# Nanobody changes against a YCII-related domain

The target was a bacterial YCII-related domain-containing protein: MNEYALIMRHEDGTKIASPEQMQIWMKQTMDWIGSIAAQNKFVSGTGLPFDDALVVHSNNMVTNGPFGEIKETIGGFVIVKAESAHEAAEFAKGCPVLQGEGNTMEVRRIAKNDGTHQKFKRPL

The starting nanobody, numbered sequentially along its chain, was: QVQLVESGGGLVQAGGSLRLSCVVSGSISDNIVMGWYRQAPGKQRELVAAITSSGTEYYVDSVKGRFTISKDNAKKTVYLQMNSLKPEDTADYFCNLRNILNPGEQVWGQGTQVTVSS

Computed backbone of the complex, before any changes:
Amino acid sequence: MNEYALIMRHEDGTKIASPEQMQIWMKQTMDWIGSIAAQNKFVSGTGLPFDDALVVHSNNMVTNGPFGEIKETIGGFVIVKAESAHEAAEFAKGCPVLQGEGNTMEVRRIAKNDGTHQKFKRPL
Amino acid sequence: QVQLVESGGGLVQAGGSLRLSCVVSGSISDNIVMGWYRQAPGKQRELVAAITSSGTEYYVDSVKGRFTISKDNAKKTVYLQMNSLKPEDTADYFCNLRNILNPGEQVWGQGTQVTVSS
């Protein structure tokens, strides 16, 4: 059993939808998360609002965020348990974000904190 | 403060039926999952079925088509209808309630024993 991030990429919903439509999407998202939690496979998740966002560059410049083109910006993520990326992708297919044309769910395995795959040195 | 009380367990012949009930006391939020788990002697507790606030249902493969989870919001009660019972369904059955957004915040009932004789 591994953990996977399901990364939602979409445009800012507050700029394209009414408050009523936003409530519908939120309810659908909670229902989707609930279906994963019902299987004991939901770990955590959060939305990432598009306001109050910055990008720090390698030259130490700070620009307004969020990073990415329209519909390529990360708008949130959830973490799920799955045996494989393919099983995690089956969960991702149910996400309401995919109702929007051009939106995506990126599936990424989360590294285990067991010391075998990550050689981080303090203070780096 | 939320509390869960199960009932409806007992001894039944193979092929028989039982209905388990889980009564919830206290305040229930809208962002919960309620479920039935079971634990046979010497085994780990395993999920059997679950239901969300919106009524979405989940079943493990071993009980699909035989067990039905349901809820009655007015009575604050969750049911597990168990049909076509088999000896391998013998276990302690536990009701569980958890918050979707904070899964570590969960409540267990005391359990109700189900014994299926051949």
């Amino acid at each position: 059993m591994n953990e996977y991030a399901l990364i939602m990429r979409h445009e800012d919903g507050t700029k394209i939808a009414s408050p009523e439509q936003m409530q519908i999407w939120m309810k659908q998202t909670m229902d989707w998360i609930g279906s994963i939690a019902a299987q004991n496979k939901f770990v955590s998740g959060t939305g990432l609002p598009f306001d109050d966002a910055l990008v720090v560059h390698s030259n130490n410049m700070v620009t307004n965020g969020p990073f990415g083109e329209i519909k390529e910006t990360i708008g949130g993520f959830v973490i799920v348990k799955a045996e494989s990326a393919h099983e995690a992708a089956e969960f991702a297919k149910g996400c309401p974000v995919l109702q929007g044309e051009g939106n995506t769910m990126e599936v990424r395995r989360i590294a285990k904190n067991d010391g075998t795959h990550q050689k981080f040195k303090r203070p780096l | 403060q939320v509390q869960l009380v199960e009932s409806g367990g007992g001894l039944v012949q193979a092929g028989g039926s039982l209905r388990l009930s889980c009564v919830v006391s206290g305040s229930i939020s809208d962002n919960i999952v309620m479920g039935w788990y079971r634990q046979a002697p010497g085994k780990q507790r395993e999920l059997v079925a679950a239901i969300t606030s919106s009524g979405t249902e989940y079943y493990v493969d071993s009980v699909k088509g035989r067990f039905t989870i349901s809820k009655d919001n007015a009575k604050k009660t969750v049911y597990l209808q168990m049909n076509s019972l088999k000896p391998e369904d013998t276990a302690d059955y536990f009701c569980n309630l958890r918050n979707i957004l904070n899964p570590g915040e969960q409540v267990w009932g005391q359990g109700t024993q189900v014994t299926v004789s051949s």

Every structure and effect on binding described here was computed by a predictive model, not measured.

## Side chains across the CDRs

The first candidate carried Y58E in the nanobody's CDR2, and predicted affinity fell. The tyrosine had rested against A38 and Q39 on a target helix, whereas the model could not place the glutamate version with confidence. Losing a broad ring beside the small, nonpolar A38 may have been the cause. The starting design remained the baseline, the best design so far.

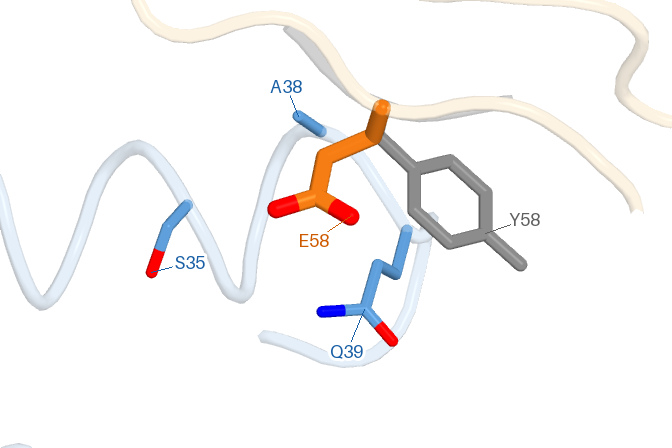
Y58E is shown near target S35, A38 and Q39, with the old side chain gray, the new one orange and target residues blue. The close-ups each come from a single predicted structure, whose polar contacts are dashed; only those that persist from model to model count as bonds in the text.

With L101I in CDR3, predicted binding was essentially unchanged. Isoleucine met the target's M30 as leucine had, so either hydrophobic shape seemed acceptable there. Nearby, the binder's I100 lost touch with target M30 and its P103 with target F42, at no evident cost. The baseline kept leucine.

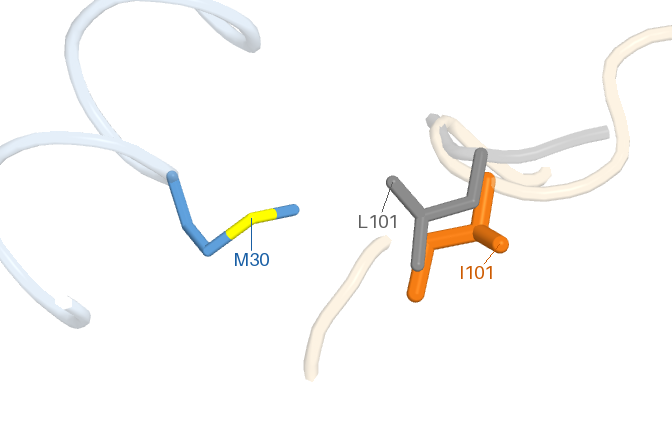
L101I is shown with target M30.

The CDR1 change M34V raised predicted affinity. Neither methionine nor valine made steady contact with the target, but other binder residues adjusted: T56 reached target S35, L101 reached I33, and I100 gained A37 while giving up M30. This position usually points into a nanobody's core, so the smaller valine may have acted indirectly, by altering how the loops sat. This candidate became the baseline.

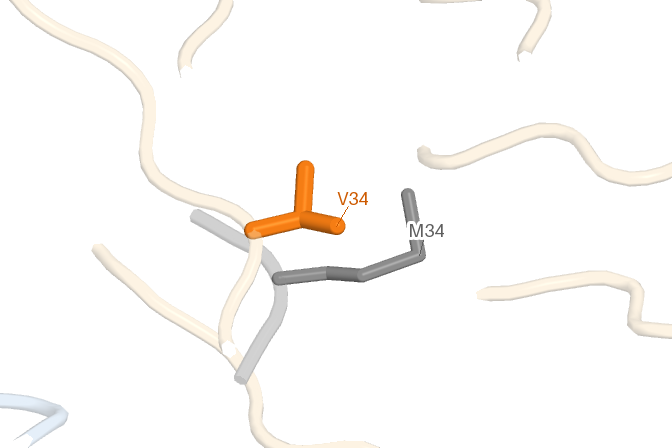
M34V is shown with no target residue close enough to be drawn.

For I100L in CDR3, the predicted effect was neutral. Isoleucine had lain against target I33, G34 and A37, while leucine kept I33 and otherwise met M30 and F42. The neighboring L101 lost I33 and F42, as the binder's V33 picked up target A37 and its P103 picked up S44. Similar hydrophobic side chains appeared to be redistributing the same job, and I100 stayed.

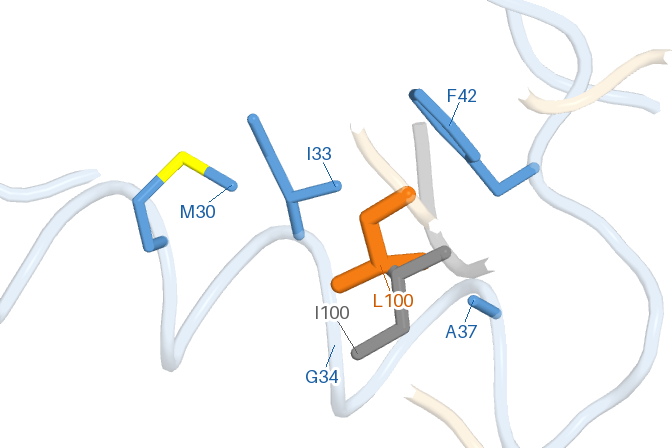
I100L is shown among target M30, I33, G34, A37 and F42.

## CDR2 along the target helix

Predicted binding was much weaker after T52N in CDR2. Threonine had sat against the target's G34, and the asparagine version yielded no reliable arrangement of the complex. Glycine has no side chain, so a partner can come very close to the helix there. Compact threonine plausibly suited that spot better than a longer, more polar amide, and it was retained.

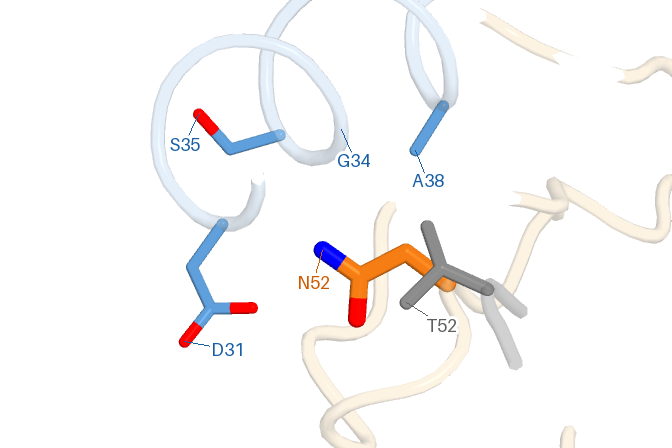
T52N is shown beside target D31, G34, S35 and A38.

The next candidate, Y58Q, lowered predicted affinity. Glutamine left tyrosine's partners, target A38 and Q39, to touch S35 and hydrogen-bond to its backbone. Elsewhere in the binder, V33 and A50 lost target A38, though L47 gained it and Y37 bonded to its backbone. The binder's T52 traded contact with target G34 for a hydrogen bond to D31. The new polar interactions apparently did not repay the loss of the ring and the close fit around it, so Y58 stayed.

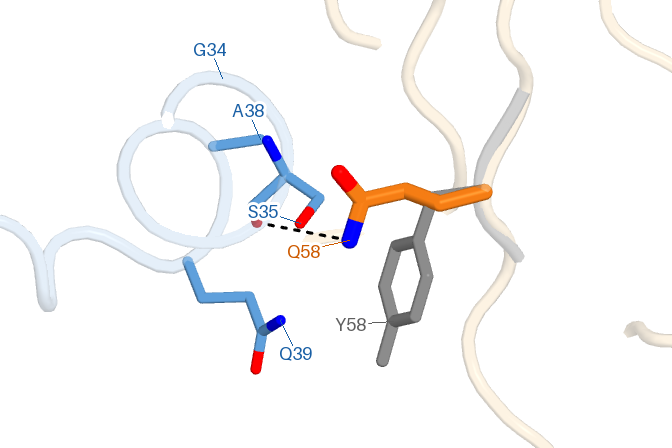
Y58Q is shown near target G34, S35, A38 and Q39, with the old binder laid onto the new pose.

T56I, also in CDR2, had a positive predicted effect. Threonine had touched only the target's S35, and isoleucine held that contact while extending to D31. Although both partners are polar, their carbon atoms offer surface that a larger nonpolar side chain can cover, which may explain the gain. I56 joined V34 in the baseline.

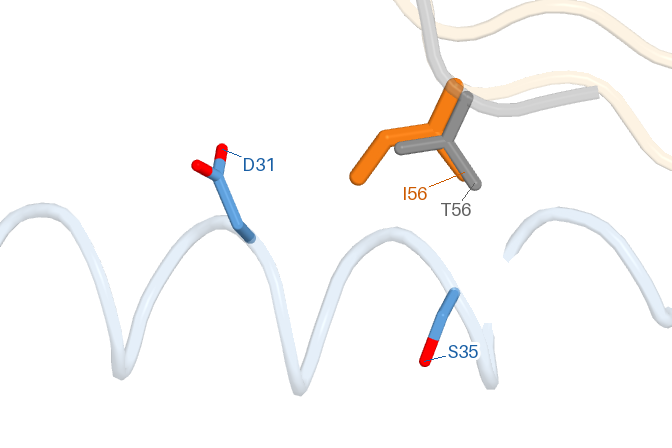
T56I is shown against target D31 and S35.

Y58M brought a steep fall in predicted affinity. Methionine kept target Q39 but exchanged A38 for S35, and the nanobody shifted on the target. As with glutamine, the binder's V33 and A50 came away from target A38, its Y37 bonded to the A38 backbone, and its T52 left G34 to bond with D31. Hydrophobic character alone thus seemed insufficient at position 58, where a flexible chain could not stand in for a flat ring. The change was dropped.

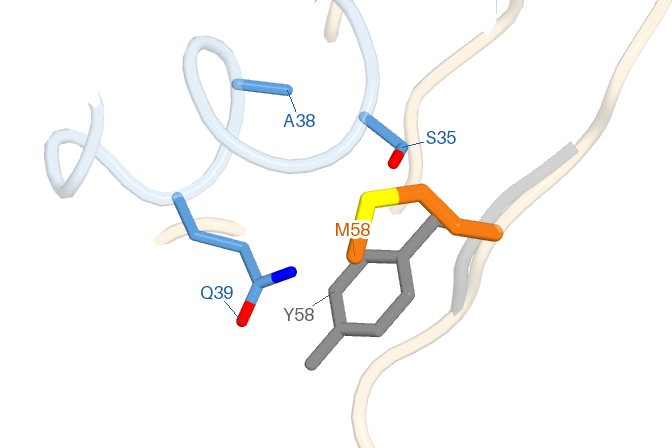
Y58M is shown near target S35, A38 and Q39, with the old binder laid onto the new pose.

## The loops over the helix and the adjoining strand

One candidate combined A50I in CDR2 with L101F and P103F in CDR3, and its predicted binding was far weaker. In the baseline, A50 had touched target A38, L101 had covered M30, I33 and F42, and P103 had met V43 on a strand. The model found no trustworthy placement for the variant. Each change added bulk at an existing contact, so crowding was plausible, but no single one could be blamed. None was kept.

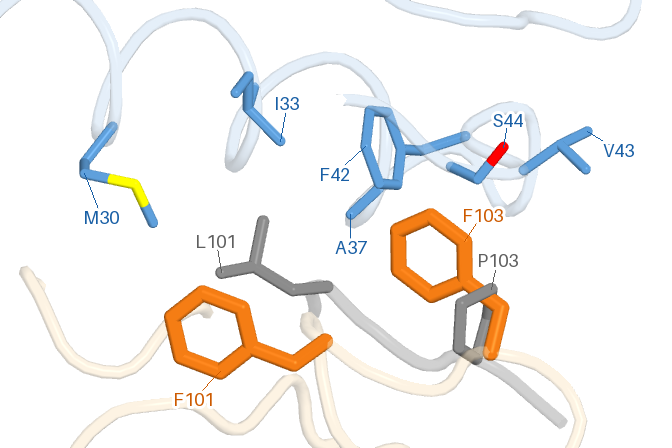
L101F and P103F are shown near target M30, I33, A37, F42, V43 and S44, with the variant laid onto the earlier design's pose.

The predicted effect of N31T in CDR1 was negative. Asparagine had leaned on the target's M30, which threonine only grazed, and the binder's L101 also lost its contact with target I33. A short side chain branching close to the backbone may have lacked the reach needed here. The baseline retained N31.

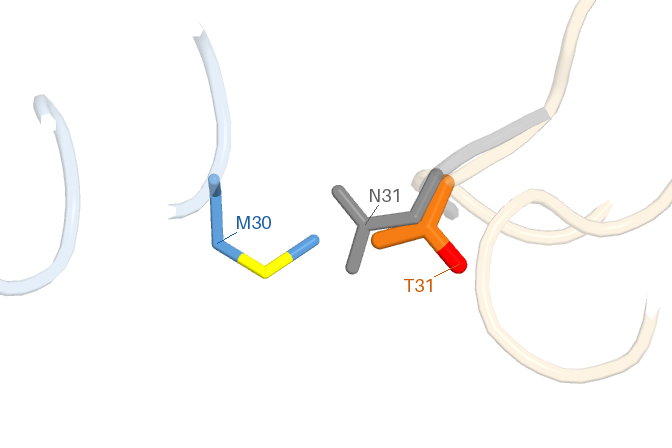
N31T is shown beside target M30.

Y58F left predicted affinity about level. Phenylalanine lay against target A38 and Q39 just as tyrosine had. Since these side chains differ only by a hydroxyl, this comparison, together with the glutamate, glutamine and methionine results, pointed to the aromatic ring as the useful feature. With no clear gain, tyrosine remained.

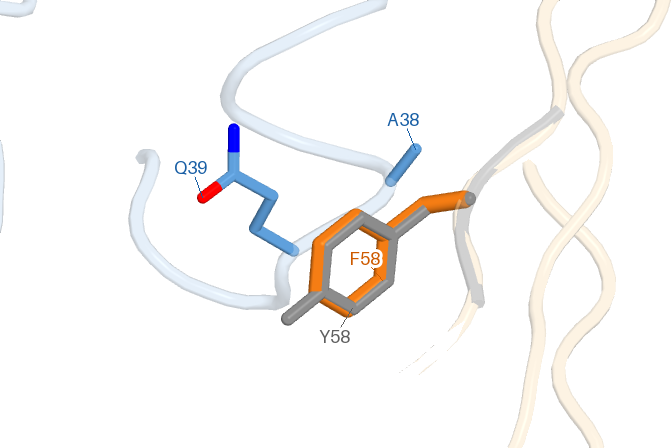
Y58F is shown against target A38 and Q39.

When V33I in CDR1, I56Y in CDR2 and P103F in CDR3 were made together, predicted binding weakened. The binder's new I33 added target A37 to valine's contact with A38. Y56 kept target S35, left D31, touched A38 and hydrogen-bonded to Q39, while F103 met F42 in place of V43.

The nanobody also moved, and its S54 lost a hydrogen bond to target D31, its I100 lost A37, and its L101 lost I33. The larger side chains may have won their new contacts at the expense of the overall fit, though their separate effects were unknown. The baseline stood.

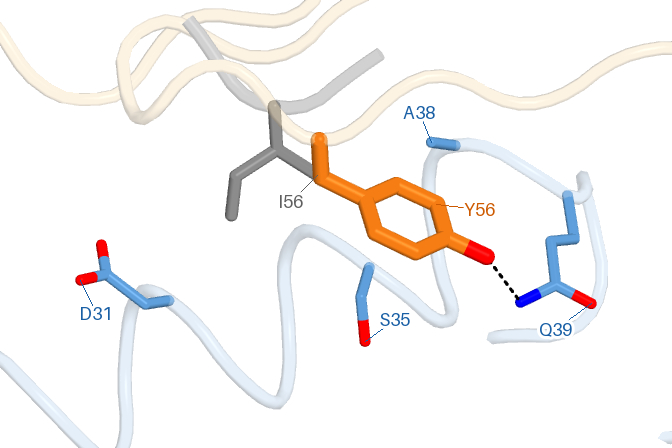
I56Y is shown among target D31, S35, A38 and Q39.

## CDR3 and its neighboring loops

Predicted affinity rose for a candidate combining N31E in CDR1 with N99I and G104S in CDR3. Glutamate touched the target's M30 as asparagine had, and positions 99 and 104 had no steady target contact before or after. The gains appeared elsewhere, with the binder's V33 reaching target A37 and its P103 reaching F42. A subtle reshaping of the loops could account for this, but the contacts did not reveal which change mattered. All three entered the baseline.

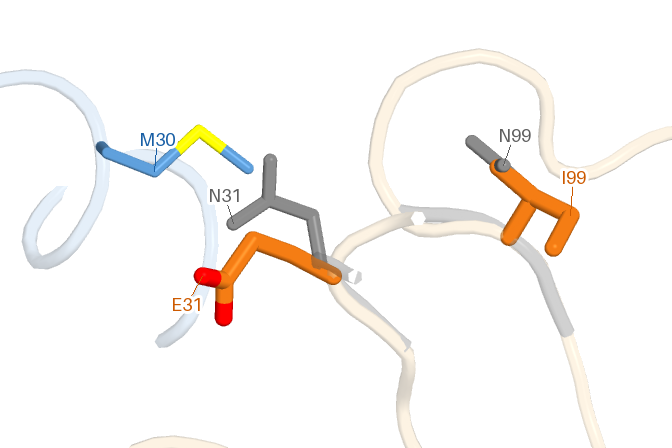
N31E and N99I are shown with target M30.

S104R in CDR3 made no appreciable difference to predicted binding. Like serine, arginine formed no lasting contact with the target. Tolerance of such a long, charged side chain suggested that the position had room to spare, and S104 was kept.

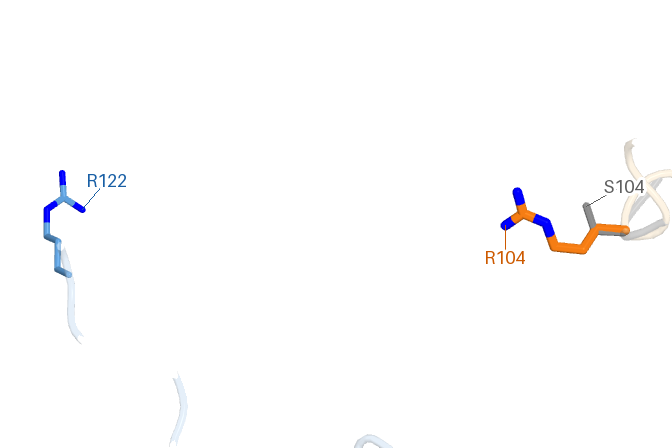
S104R is shown with target R122.

With Y58P in CDR2, the predicted effect was strongly negative. Tyrosine's contacts with target A38 and Q39 gave way to a complex that could not be modelled with confidence. Proline lacks the aromatic surface, and because it restricts the backbone and has no amide hydrogen, it may also have distorted this stretch of the nanobody. Y58 stayed in place.

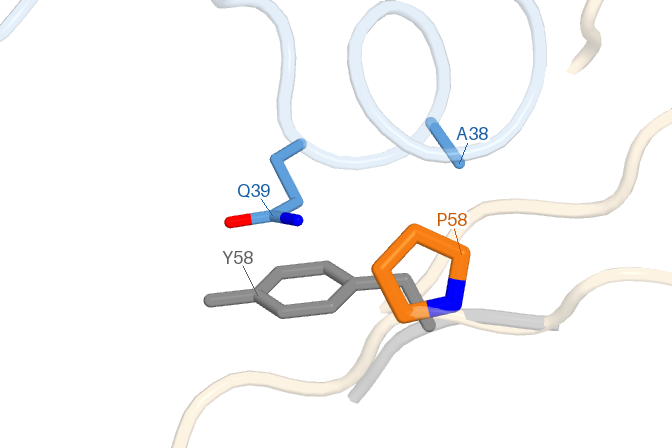
Y58P is shown near target A38 and Q39, with the variant laid onto the earlier design's pose.

After R98H in CDR3, predicted affinity held roughly steady. Arginine had hydrogen-bonded to N40 in a target loop, whereas the shorter histidine only brushed A37 and N40. That bond therefore seemed dispensable, a reminder that a visible hydrogen bond need not contribute much. The baseline kept R98.

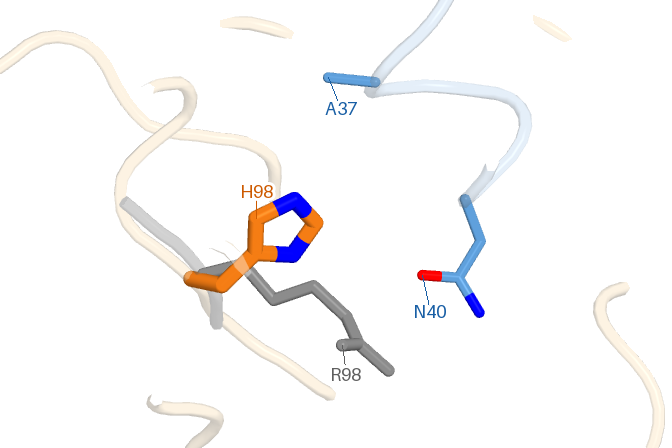
R98H is shown beside target A37 and N40.

## What this target wants from a binder

The best design carried N31E, M34V, T56I, N99I and G104S. Its interface was modelled with confidence, and its predicted binding was far stronger than that of the starting nanobody.

Its sequence was: QVQLVESGGGLVQAGGSLRLSCVVSGSISDEIVVGWYRQAPGKQRELVAAITSSGIEYYVDSVKGRFTISKDNAKKTVYLQMNSLKPEDTADYFCNLRIILNPSEQVWGQGTQVTVSS

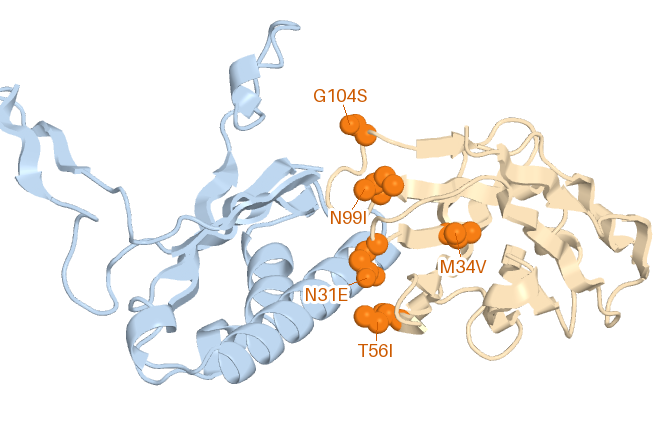
The whole final complex is shown with the target pale blue, the binder pale orange and the side chains that differ from the start as orange spheres.

The predictions favored a close, largely nonpolar fit along the target helix from M30 to Q39. In CDR2, that meant an aromatic ring, tyrosine or phenylalanine, at binder position 58 against target A38 and Q39, compact threonine at 52 against G34, and isoleucine at 56 across D31 and S35. The binder's small V33 and A50 also met target A38.

In CDR3, aliphatic side chains at 100 and 101 covered the hydrophobic patch around target M30, I33 and F42, with leucine or isoleucine tolerated at either, while P103 met F42 and V43. Binder position 31 appeared to need enough reach to lie against target M30. Valine at binder position 34 helped without touching the target.

Among polar contacts, the binder's S54 bonded to target D31 and its framework Y37 to N40, although neither was changed to test its worth. Binder positions 98 and 104 each accepted a quite different side chain.

The predictions argued against replacing the ring at binder position 58 with glutamate, glutamine, methionine or proline, against asparagine at 52 and threonine at 31, and against enlarging several contacting side chains at once.